The binder covered a patch of the SnoaL-like polyketide cyclase from Chitinophaga where two loops, rich in methionine, proline and glycine, lie beside a helix bearing glutamine and aspartate. This surface offers nonpolar side chains to rest against and backbone groups available for hydrogen bonding. All structures and effects on binding described here were predicted by computation, and none was measured in a laboratory.

Target sequence: MNKEIVKRFNEAFLEKGDLQAFDEIISPDFINHTAMPGISKGKDGILQLYRDVIQPALPDLRIEIYDMIAEGDTVVTRKAIIGTLHAPFMGMPGNGQQVIIPTIDIVKLKDGKYMEHWAERHIQQASI

Starting minibinder, 82 residues: RLSYRALLFNIYYLYVQEFGDEEKARRLVEAIAAAVSKEELLEAIEGGDEAKRAVFEKLKPYGVEDFERFKAAAEELKEIEQ

A model of the two together, with the target as the first chain:
């Protein structure tokens, strides 16, 4: 159940921009503990980052989920963000290069909604 | 053209590399967000030494202490925008 919610966030929102999925999954009390500086830690901060930074840089973004581990209200996901850079992203030029960004994130859910999030990312360009 | 948030996002990652310290880079970017407008930031990136020095002076308390390294970082950011 919690794994299916996390999978839906990655596939419906991150890959496809489904704002209904975003609104249903993210709690109004949500906190992103690893939010980027200059971006809200709350629910609106996810949308700010997505619209202003992620979508412009990676319009063809795909998520490849390698592992999901759930215990209690916690889901850990090992995944990669994959796409073609159309704009600068994470200090990399937007020169049309393919990127693979390994990511581990941790989500705590309550009542089927995202309450807390942490993420770590590693940059690994596919073709330099 | 990059949004202001996209500029800050990319500056953060460049300064994580420069400082070797994520928390220091975070404090720097928070200071930029508070004290440096998008227009000032773009002028420092694309302009000459005078525009760069104006921003540099604001950022010195946050670990940007060498003007030549600051210029190199600004040039790197300009290059990734292309």
């Amino acid at each position: 159940m919690n794994k299916e919610i996390v999978k839906r966030f990655n596939e419906a929102f991150l890959e496809k921009g489904d704002l209904q999925a975003f609104d249903e999954i993210i709690s109004p009390d949500f906190i992103n503990h690893t939010a980027m500086p200059g971006i809200s830690k709350g629910k609106d901060g996810i949308l700010q980052l997505y619209r202003d930074v992620i979508q412009p840089a990676l319009p063809d973004l795909r998520i490849e989920i390698y592992d999901m581990i759930a215990e209690g209200d916690t889901v850990v996901t090992r995944k990669a963000i994959i796409g073609t850079l159309h704009a600068p992203f994470m200090g990399m030029p937007g020169n049309g290069q393919q990127v693979i960004i390994p990511t581990i994130d941790i989500v705590k859910l309550k009542d089927g909604k995202y309450m807390e999030h942490w993420a770590e990312r590693h940059i690994q360009q596919a073709s330099i | 053209r990059l949004s202001y948030r996209a500029l800050l996002f990319n500056i953060y990652y460049l300064y994580v590399q420069e400082f070797g310290d994520e928390e220091k880079a975070r404090r720097l970017v928070e200071a930029i967000a508070a004290a440096v407008s998008k227009e000032e930031l773009l002028e420092a990136i694309e302009g000459g030494d005078e525009a760069k020095r104006a921003v540099f002076e604001k950022l010195k308390p946050y670990g940007v202490e060498d003007f030549e390294r600051f210029k190199a970082a600004a040039e790197e950011l300009k290059e990734i925008e292309q």

The binder's first helix supplied most of the interface, reaching the target loops around Met36 and Phe89 and the target helix at Asp52. Its N-terminal loop and its second and fifth helices made the remaining contacts. Each candidate was built from, and compared with, the best design so far, termed the current lead.

## Arg5 to Ala

Mutating Arg5 to Ala in the first helix gave a candidate that scored about level with the starting design, which remained the lead. Alanine kept the contact with target Gln48 but lost arginine's salt bridge to Asp52, while binder Glu30 gained a contact with target Pro37. The salt bridge appeared dispensable, as is common where water competes for charged groups.

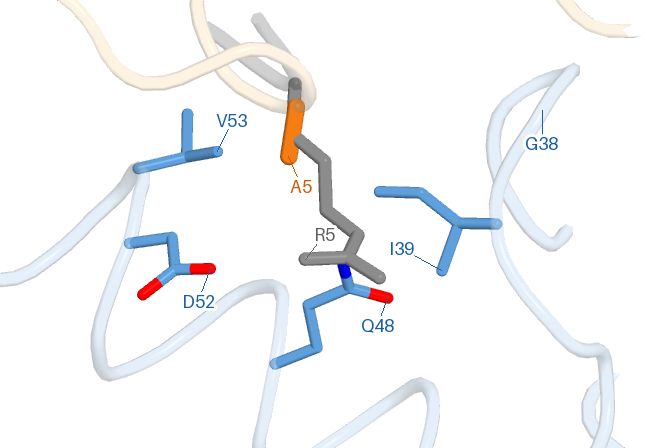
Arg5 to Ala, with the old side chain gray, the new one orange, and target residues including Gln48 and Asp52 blue. Here and below, any dashes link polar atoms that lie close in one sampled model; a bond that most other predictions lack is treated as absent in the text.

## Arg26 to Phe

Arg26 to Phe, in the second helix, made little difference and was not kept. The ring lay against target Pro37, as arginine had, but could not reproduce the hydrogen bond to the Ala35 backbone. That bond may have mattered little, or new contacts from binder Leu14 and Glu30 may have offset its loss.

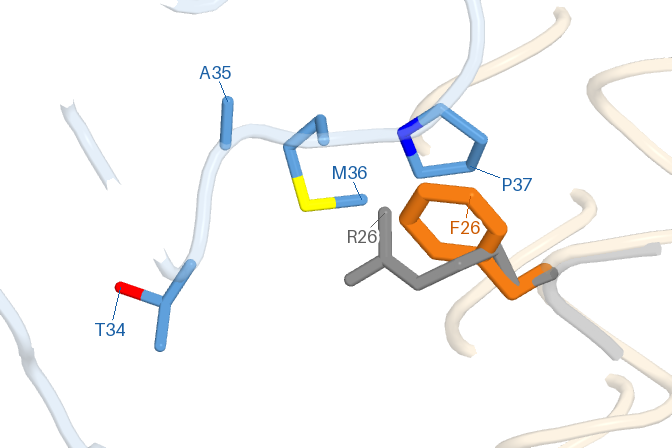
Arg26 to Phe beside target Ala35 and Pro37.

## Leu2 to Tyr and Val29 to Trp

The candidate combining Leu2 to Tyr with Val29 to Trp scored far below the current lead. Leu2, in the N-terminal loop, had rested on target Pro88, and Val29, in the second helix, on target Pro37. With both enlarged, the binder could not be placed reliably, and either mutation might have been responsible.

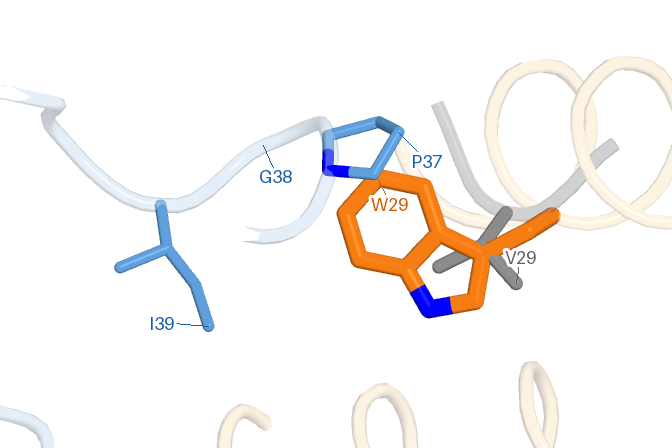
Val29 to Trp near target Pro37, Gly38 and Ile39.

## Leu2 to Tyr

Alone, Leu2 to Tyr also scored far below the lead. The binding arrangement was again uncertain, so this mutation sufficed without Trp29. A rigid, hydroxyl-bearing ring may have fitted poorly where leucine met target Pro88.

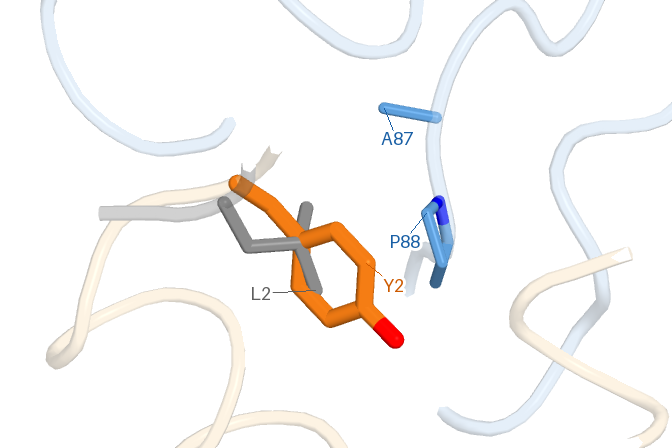
Leu2 to Tyr beside target Ala87 and Pro88.

## Ser3 to His

With Ser3 to His in the same loop, the design scored far below the current lead. Serine had hydrogen-bonded to the backbone of target Asp52. Histidine merely leaned on that residue, and binder Arg5 lost its packing there, suggesting that a small polar side chain suited this close approach.

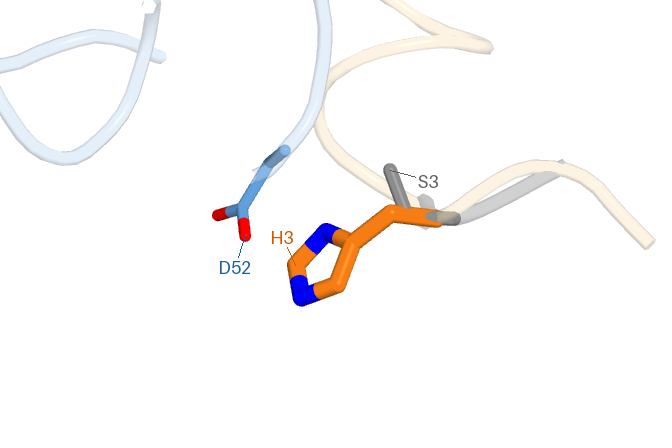
Ser3 to His next to target Asp52.

## Tyr13 to Glu

Tyr13 to Glu, in the first helix, scored far below the lead. Tyrosine had lain against target Met36 and Met90, and the mutant yielded no dependable complex. Replacing an aromatic surface with a charge was probably costly beside these nonpolar side chains.

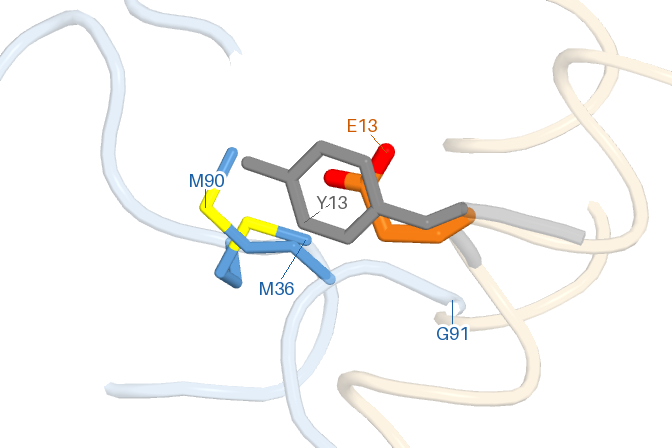
Tyr13 to Glu with target Met36, Met90 and Gly91.

## Leu2 to Val

Shortening Leu2 to Val produced a candidate scoring far below the current lead. Valine lost the contact with target Pro88, and neighbouring binder Ser3 touched target Asp52 without bonding to its backbone. Together with the tyrosine result, this suggested that leucine's particular length and shape helped position the loop.

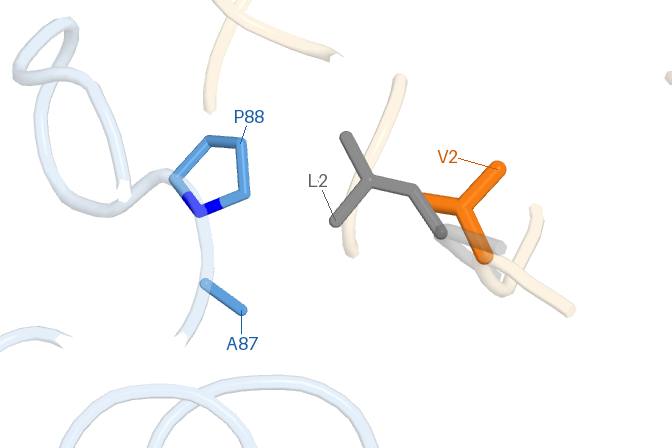
Leu2 to Val near target Ala87 and Pro88.

## Arg5 to Asn and Phe9 to Asn

Together, Arg5 to Asn and Phe9 to Asn scored above the lead, and both first-helix mutations were carried forward. Asn5 replaced the salt bridge to target Asp52 with a hydrogen bond. Phe9 had touched target Met36, Leu49, Val53, Phe89 and Met90; the smaller Asn9 gave up Leu49 and exchanged packing on Met90 for a bond to its backbone. Binder Tyr12 and Tyr13 lost contact with target Met36. The new hydrogen bonds may have outweighed the lost packing, although this candidate could not separate the mutations.

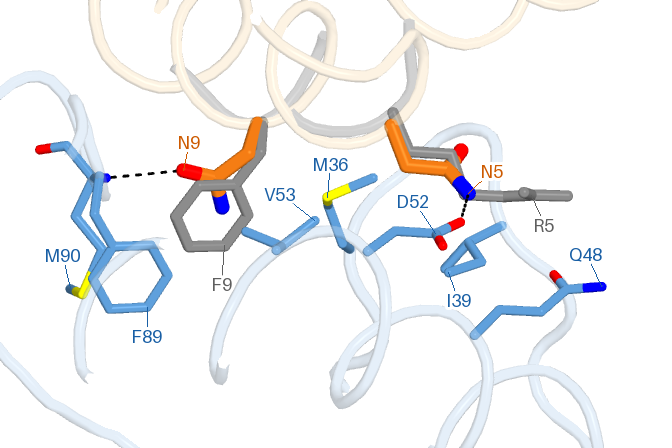
Arg5 to Asn and Phe9 to Asn among target Met36, Asp52, Val53, Phe89 and Met90.

## Glu81 to Met

Glu81 to Met, in the fifth helix, scored above the current lead and was retained. Both side chains only grazed target Pro88, so the contacts did not explain the gain.

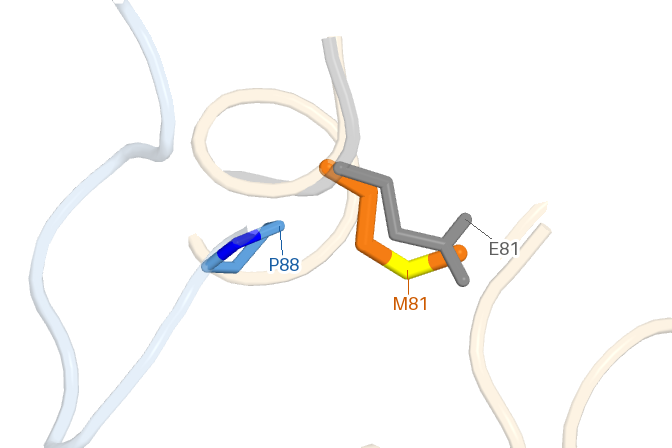
Glu81 to Met near target Pro88.

## Ser3 to Val and Arg26 to Asn

Pairing Ser3 to Val with Arg26 to Asn left the design scoring far below the lead. Val3 still touched target Asp52 and Asn26 still touched target Pro37, but the hydrogen bonds to the Asp52 and Ala35 backbones disappeared. The earlier histidine result pointed towards position 3, without excluding a cost from Asn26.

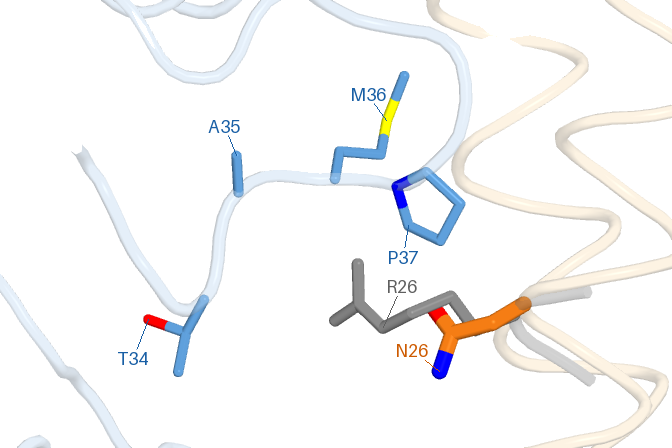
Arg26 to Asn beside target Ala35 and Pro37.

## Leu8 to Glu

The first-helix mutation Leu8 to Glu scored far below the current lead. Leucine had only brushed target Met36 and Gly38, yet the mutant had no reliable placement. Such light contact hardly explained the loss; the charge may have been unfavourable near this loop or disturbed the binder's own fold.

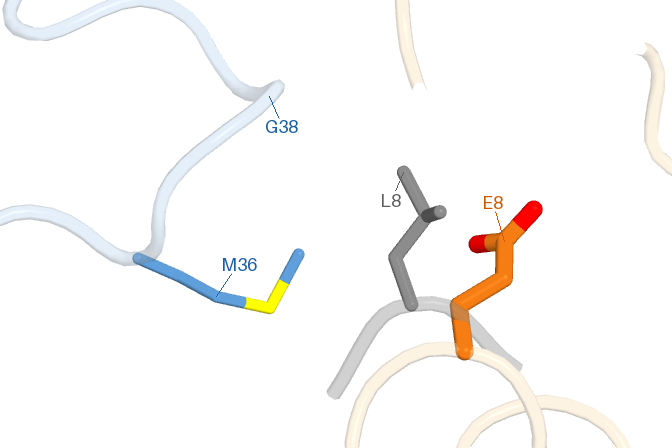
Leu8 to Glu, superimposed on the earlier design's pose, near target Met36 and Gly38.

## Asn10 to Tyr and Arg26 to Pro

A candidate carrying Asn10 to Tyr and Arg26 to Pro scored far below the lead. Its position on the target was uncertain. In the first helix, Asn10 had bonded to the backbone of target Pro88, Phe89 and Gly91, a network that tyrosine would struggle to reproduce. Proline could also have distorted the second helix, so the cause remained unresolved.

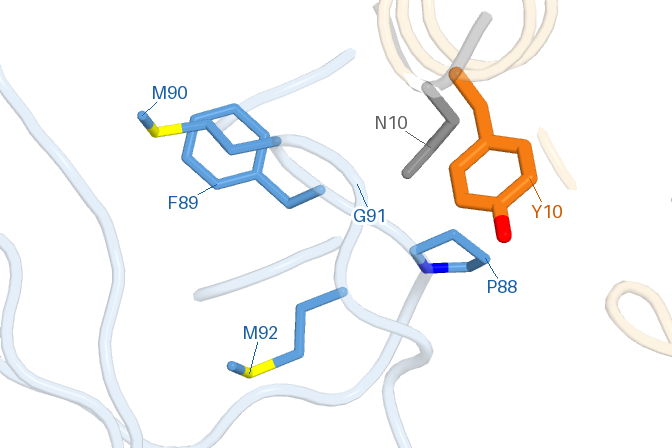
Asn10 to Tyr against the target loop from Pro88 to Met92.

## Arg26 to Val

Arg26 to Val scored below the current lead. Valine kept the contact with target Pro37, but the Ala35 backbone bond was lost and binder Glu30 left Pro37. Since phenylalanine had shed the same bond harmlessly, valine's short, branched shape or weak helix preference seemed a likelier cause.

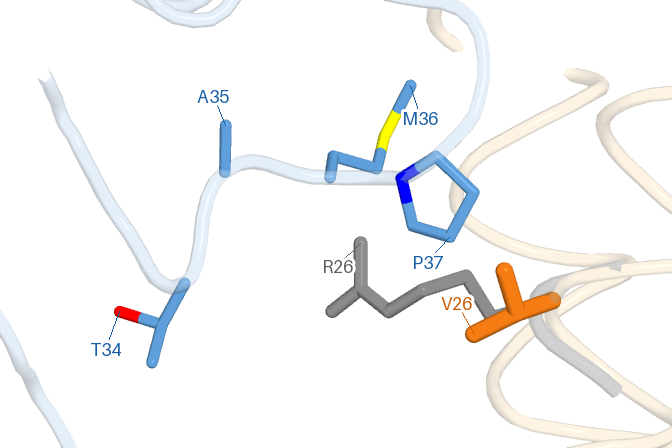
Arg26 to Val with target Ala35 and Pro37.

## Asn9 to Phe

Reverting Asn9 to Phe gave a design that scored below the lead. The ring recovered its packing against target Leu49 and Met90 but forfeited asparagine's bond to the Met90 backbone. Because Asn5 stayed in place, this comparison isolated position 9, where a well-placed amide was apparently worth more than additional nonpolar contact.

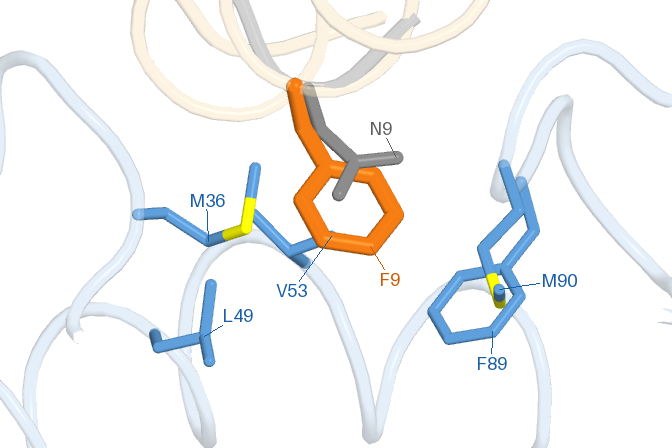
Asn9 to Phe among target Met36, Leu49, Val53, Phe89 and Met90.

## Ala74 to Leu

With Ala74 to Leu in the fifth helix, the candidate scored above the current lead and replaced it. Neither residue made persistent contact with the target. Elsewhere, binder Asn10 and Gln17 gained bonds to the target Met90 backbone, and binder Leu14 met target Gly91. Binder Glu22 no longer lay near the like-charged target Glu120, and Arg26 lost its bond to target Ala35. Leucine may have acted indirectly, by adjusting how the binder's helices packed.

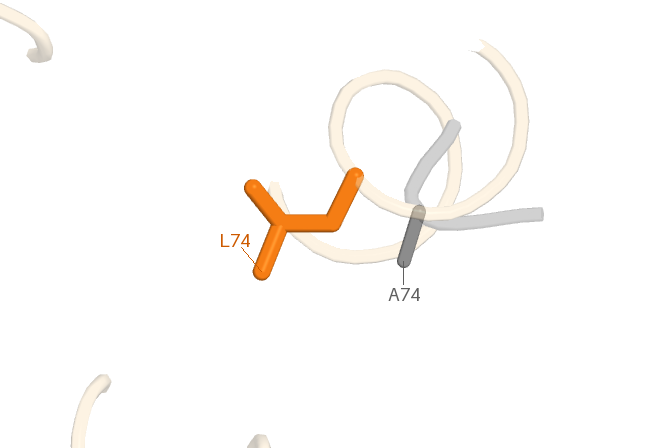
Ala74 to Leu, with no target residue close enough to be drawn.

## Asn5 to His and Ala6 to Val

Asn5 to His and Ala6 to Val, adjacent in the first helix, together scored below the lead. Histidine kept a bond to target Asp52 and added contacts with Met36, Ile39 and Gln48, while valine settled against target Val53, which alanine had scarcely reached. However, binder Ser3 and Asn10 lost their respective bonds to the backbone of target Asp52 and Met90. The added bulk may have displaced these polar contacts.

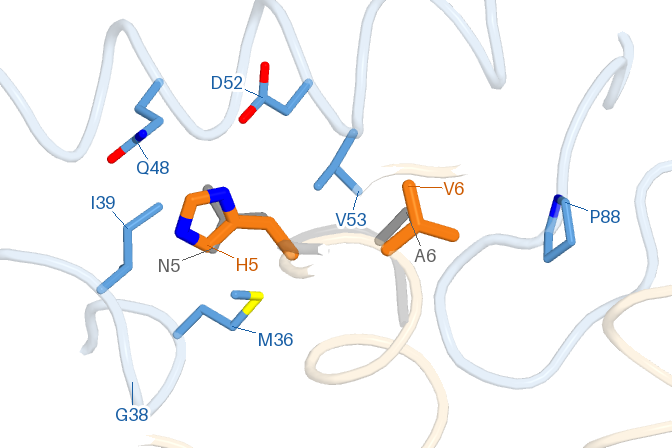
Asn5 to His and Ala6 to Val near target Met36, Ile39, Gln48, Asp52 and Val53.

## Gln17 to Glu and Arg26 to Glu

The combination of Gln17 to Glu and Arg26 to Glu scored roughly on a par with the current lead and was not adopted. In the first helix, Glu17 lost glutamine's bond to the target Met90 backbone and only skimmed Gly91. Glu26 preserved the contact with target Pro37. Neither the Gln17 bond nor a positive charge at position 26 seemed essential.

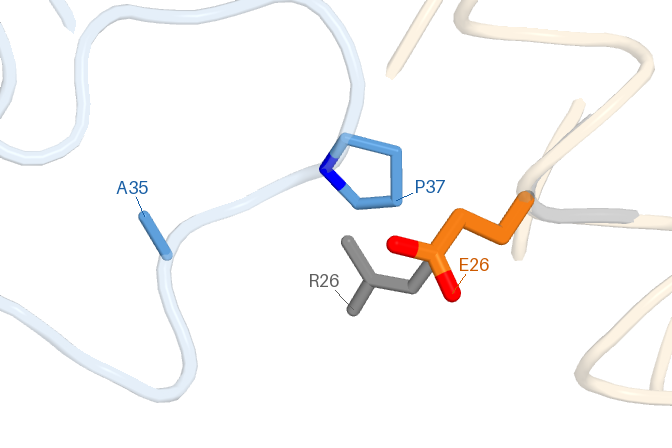
Arg26 to Glu beside target Ala35 and Pro37.

## Asn5 to Asp and Val29 to Tyr

Introducing Asn5 to Asp with Val29 to Tyr yielded a candidate that scored far below the lead. Asp5 bonded to target Gln48 instead of Asp52 and brought a negative charge close to the latter. Tyr29 kept valine's contact with target Pro37, bonded to its backbone and reached Met36, while binder Asn9 lost Met36 and Tyr12 shifted from Pro37 to Met36. Charge repulsion, crowding of this loop, or both could have been responsible.

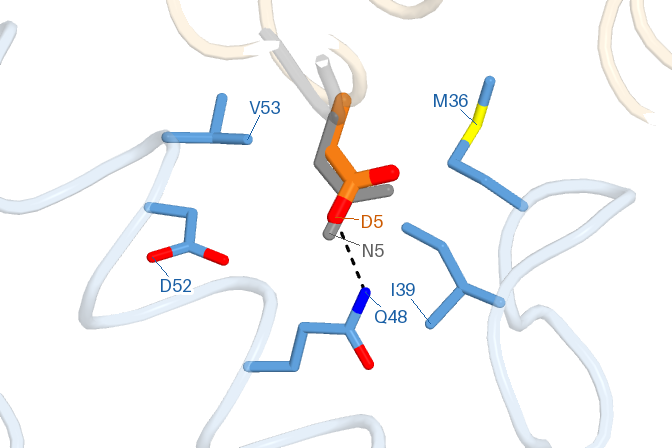
Asn5 to Asp near target Gln48 and Asp52.

## Asn9 to Phe with Leu74 present

Repeated in the lead containing Leu74, Asn9 to Phe again scored below it. Phenylalanine once more traded the bond to the target Met90 backbone for packing against Leu49 and Met90, so the preference for asparagine held in both backgrounds.

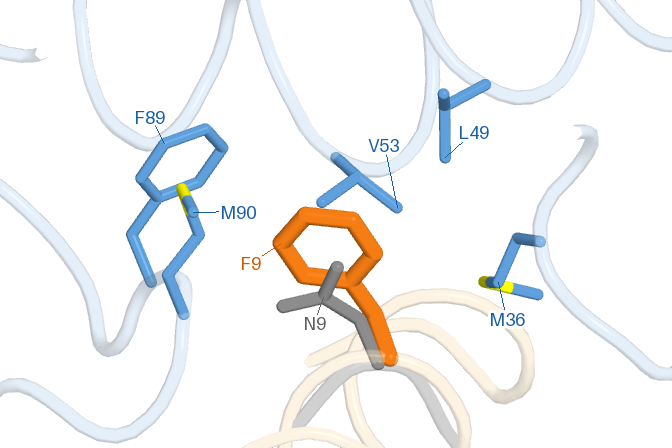
Asn9 to Phe with target Met36, Leu49, Val53, Phe89 and Met90.

## The final design

The best design carried Arg5 to Asn, Phe9 to Asn, Ala74 to Leu and Glu81 to Met. It scored far above the starting design, and its interface was predicted with confidence.

Final sequence: RLSYNALLNNIYYLYVQEFGDEEKARRLVEAIAAAVSKEELLEAIEGGDEAKRAVFEKLKPYGVEDFERFKAALEELKEIMQ

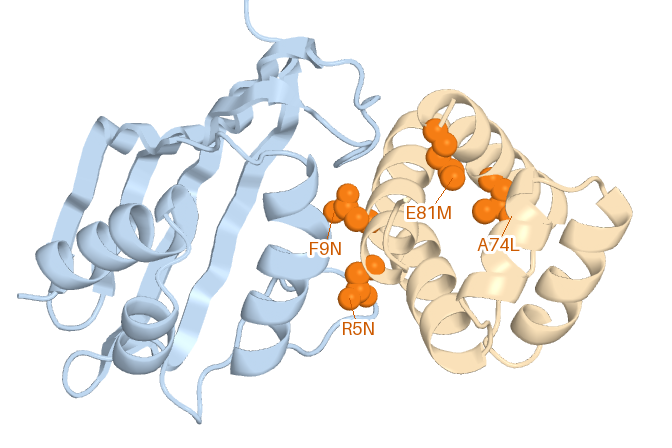
The final complex, with the target pale blue, the binder pale orange and the side chains that differ from the start as orange spheres.

The predictions favoured a binder that met the target backbone from Pro88 to Gly91 with compact amides, at positions 9 and 10, although only Asn9 was tested alone. Near target Asp52 they favoured a small hydrogen-bonding residue, serine, at position 3 and accepted neutral asparagine at position 5. Nonpolar contacts surrounded these bonds: binder Leu2 on target Pro88, Tyr13 on target Met90, Val29 on target Pro37, and the unmutated Ile80 against target Pro88, Gly91 and Pro93. Leucine at 74 and methionine at 81 helped despite little or no direct contact, and position 26 tolerated several longer side chains but not valine.

The predictions disfavoured tyrosine or valine at binder position 2, larger residues at 3, and glutamate at 8 or 13. Evidence from paired mutations also cautioned against aspartate at 5, added bulk at 5 and 6, tyrosine at 10, asparagine or proline at 26, and large aromatics at 29. Extra packing did not improve predicted binding when it came at the expense of the backbone hydrogen bonds made by positions 3, 9 and 10.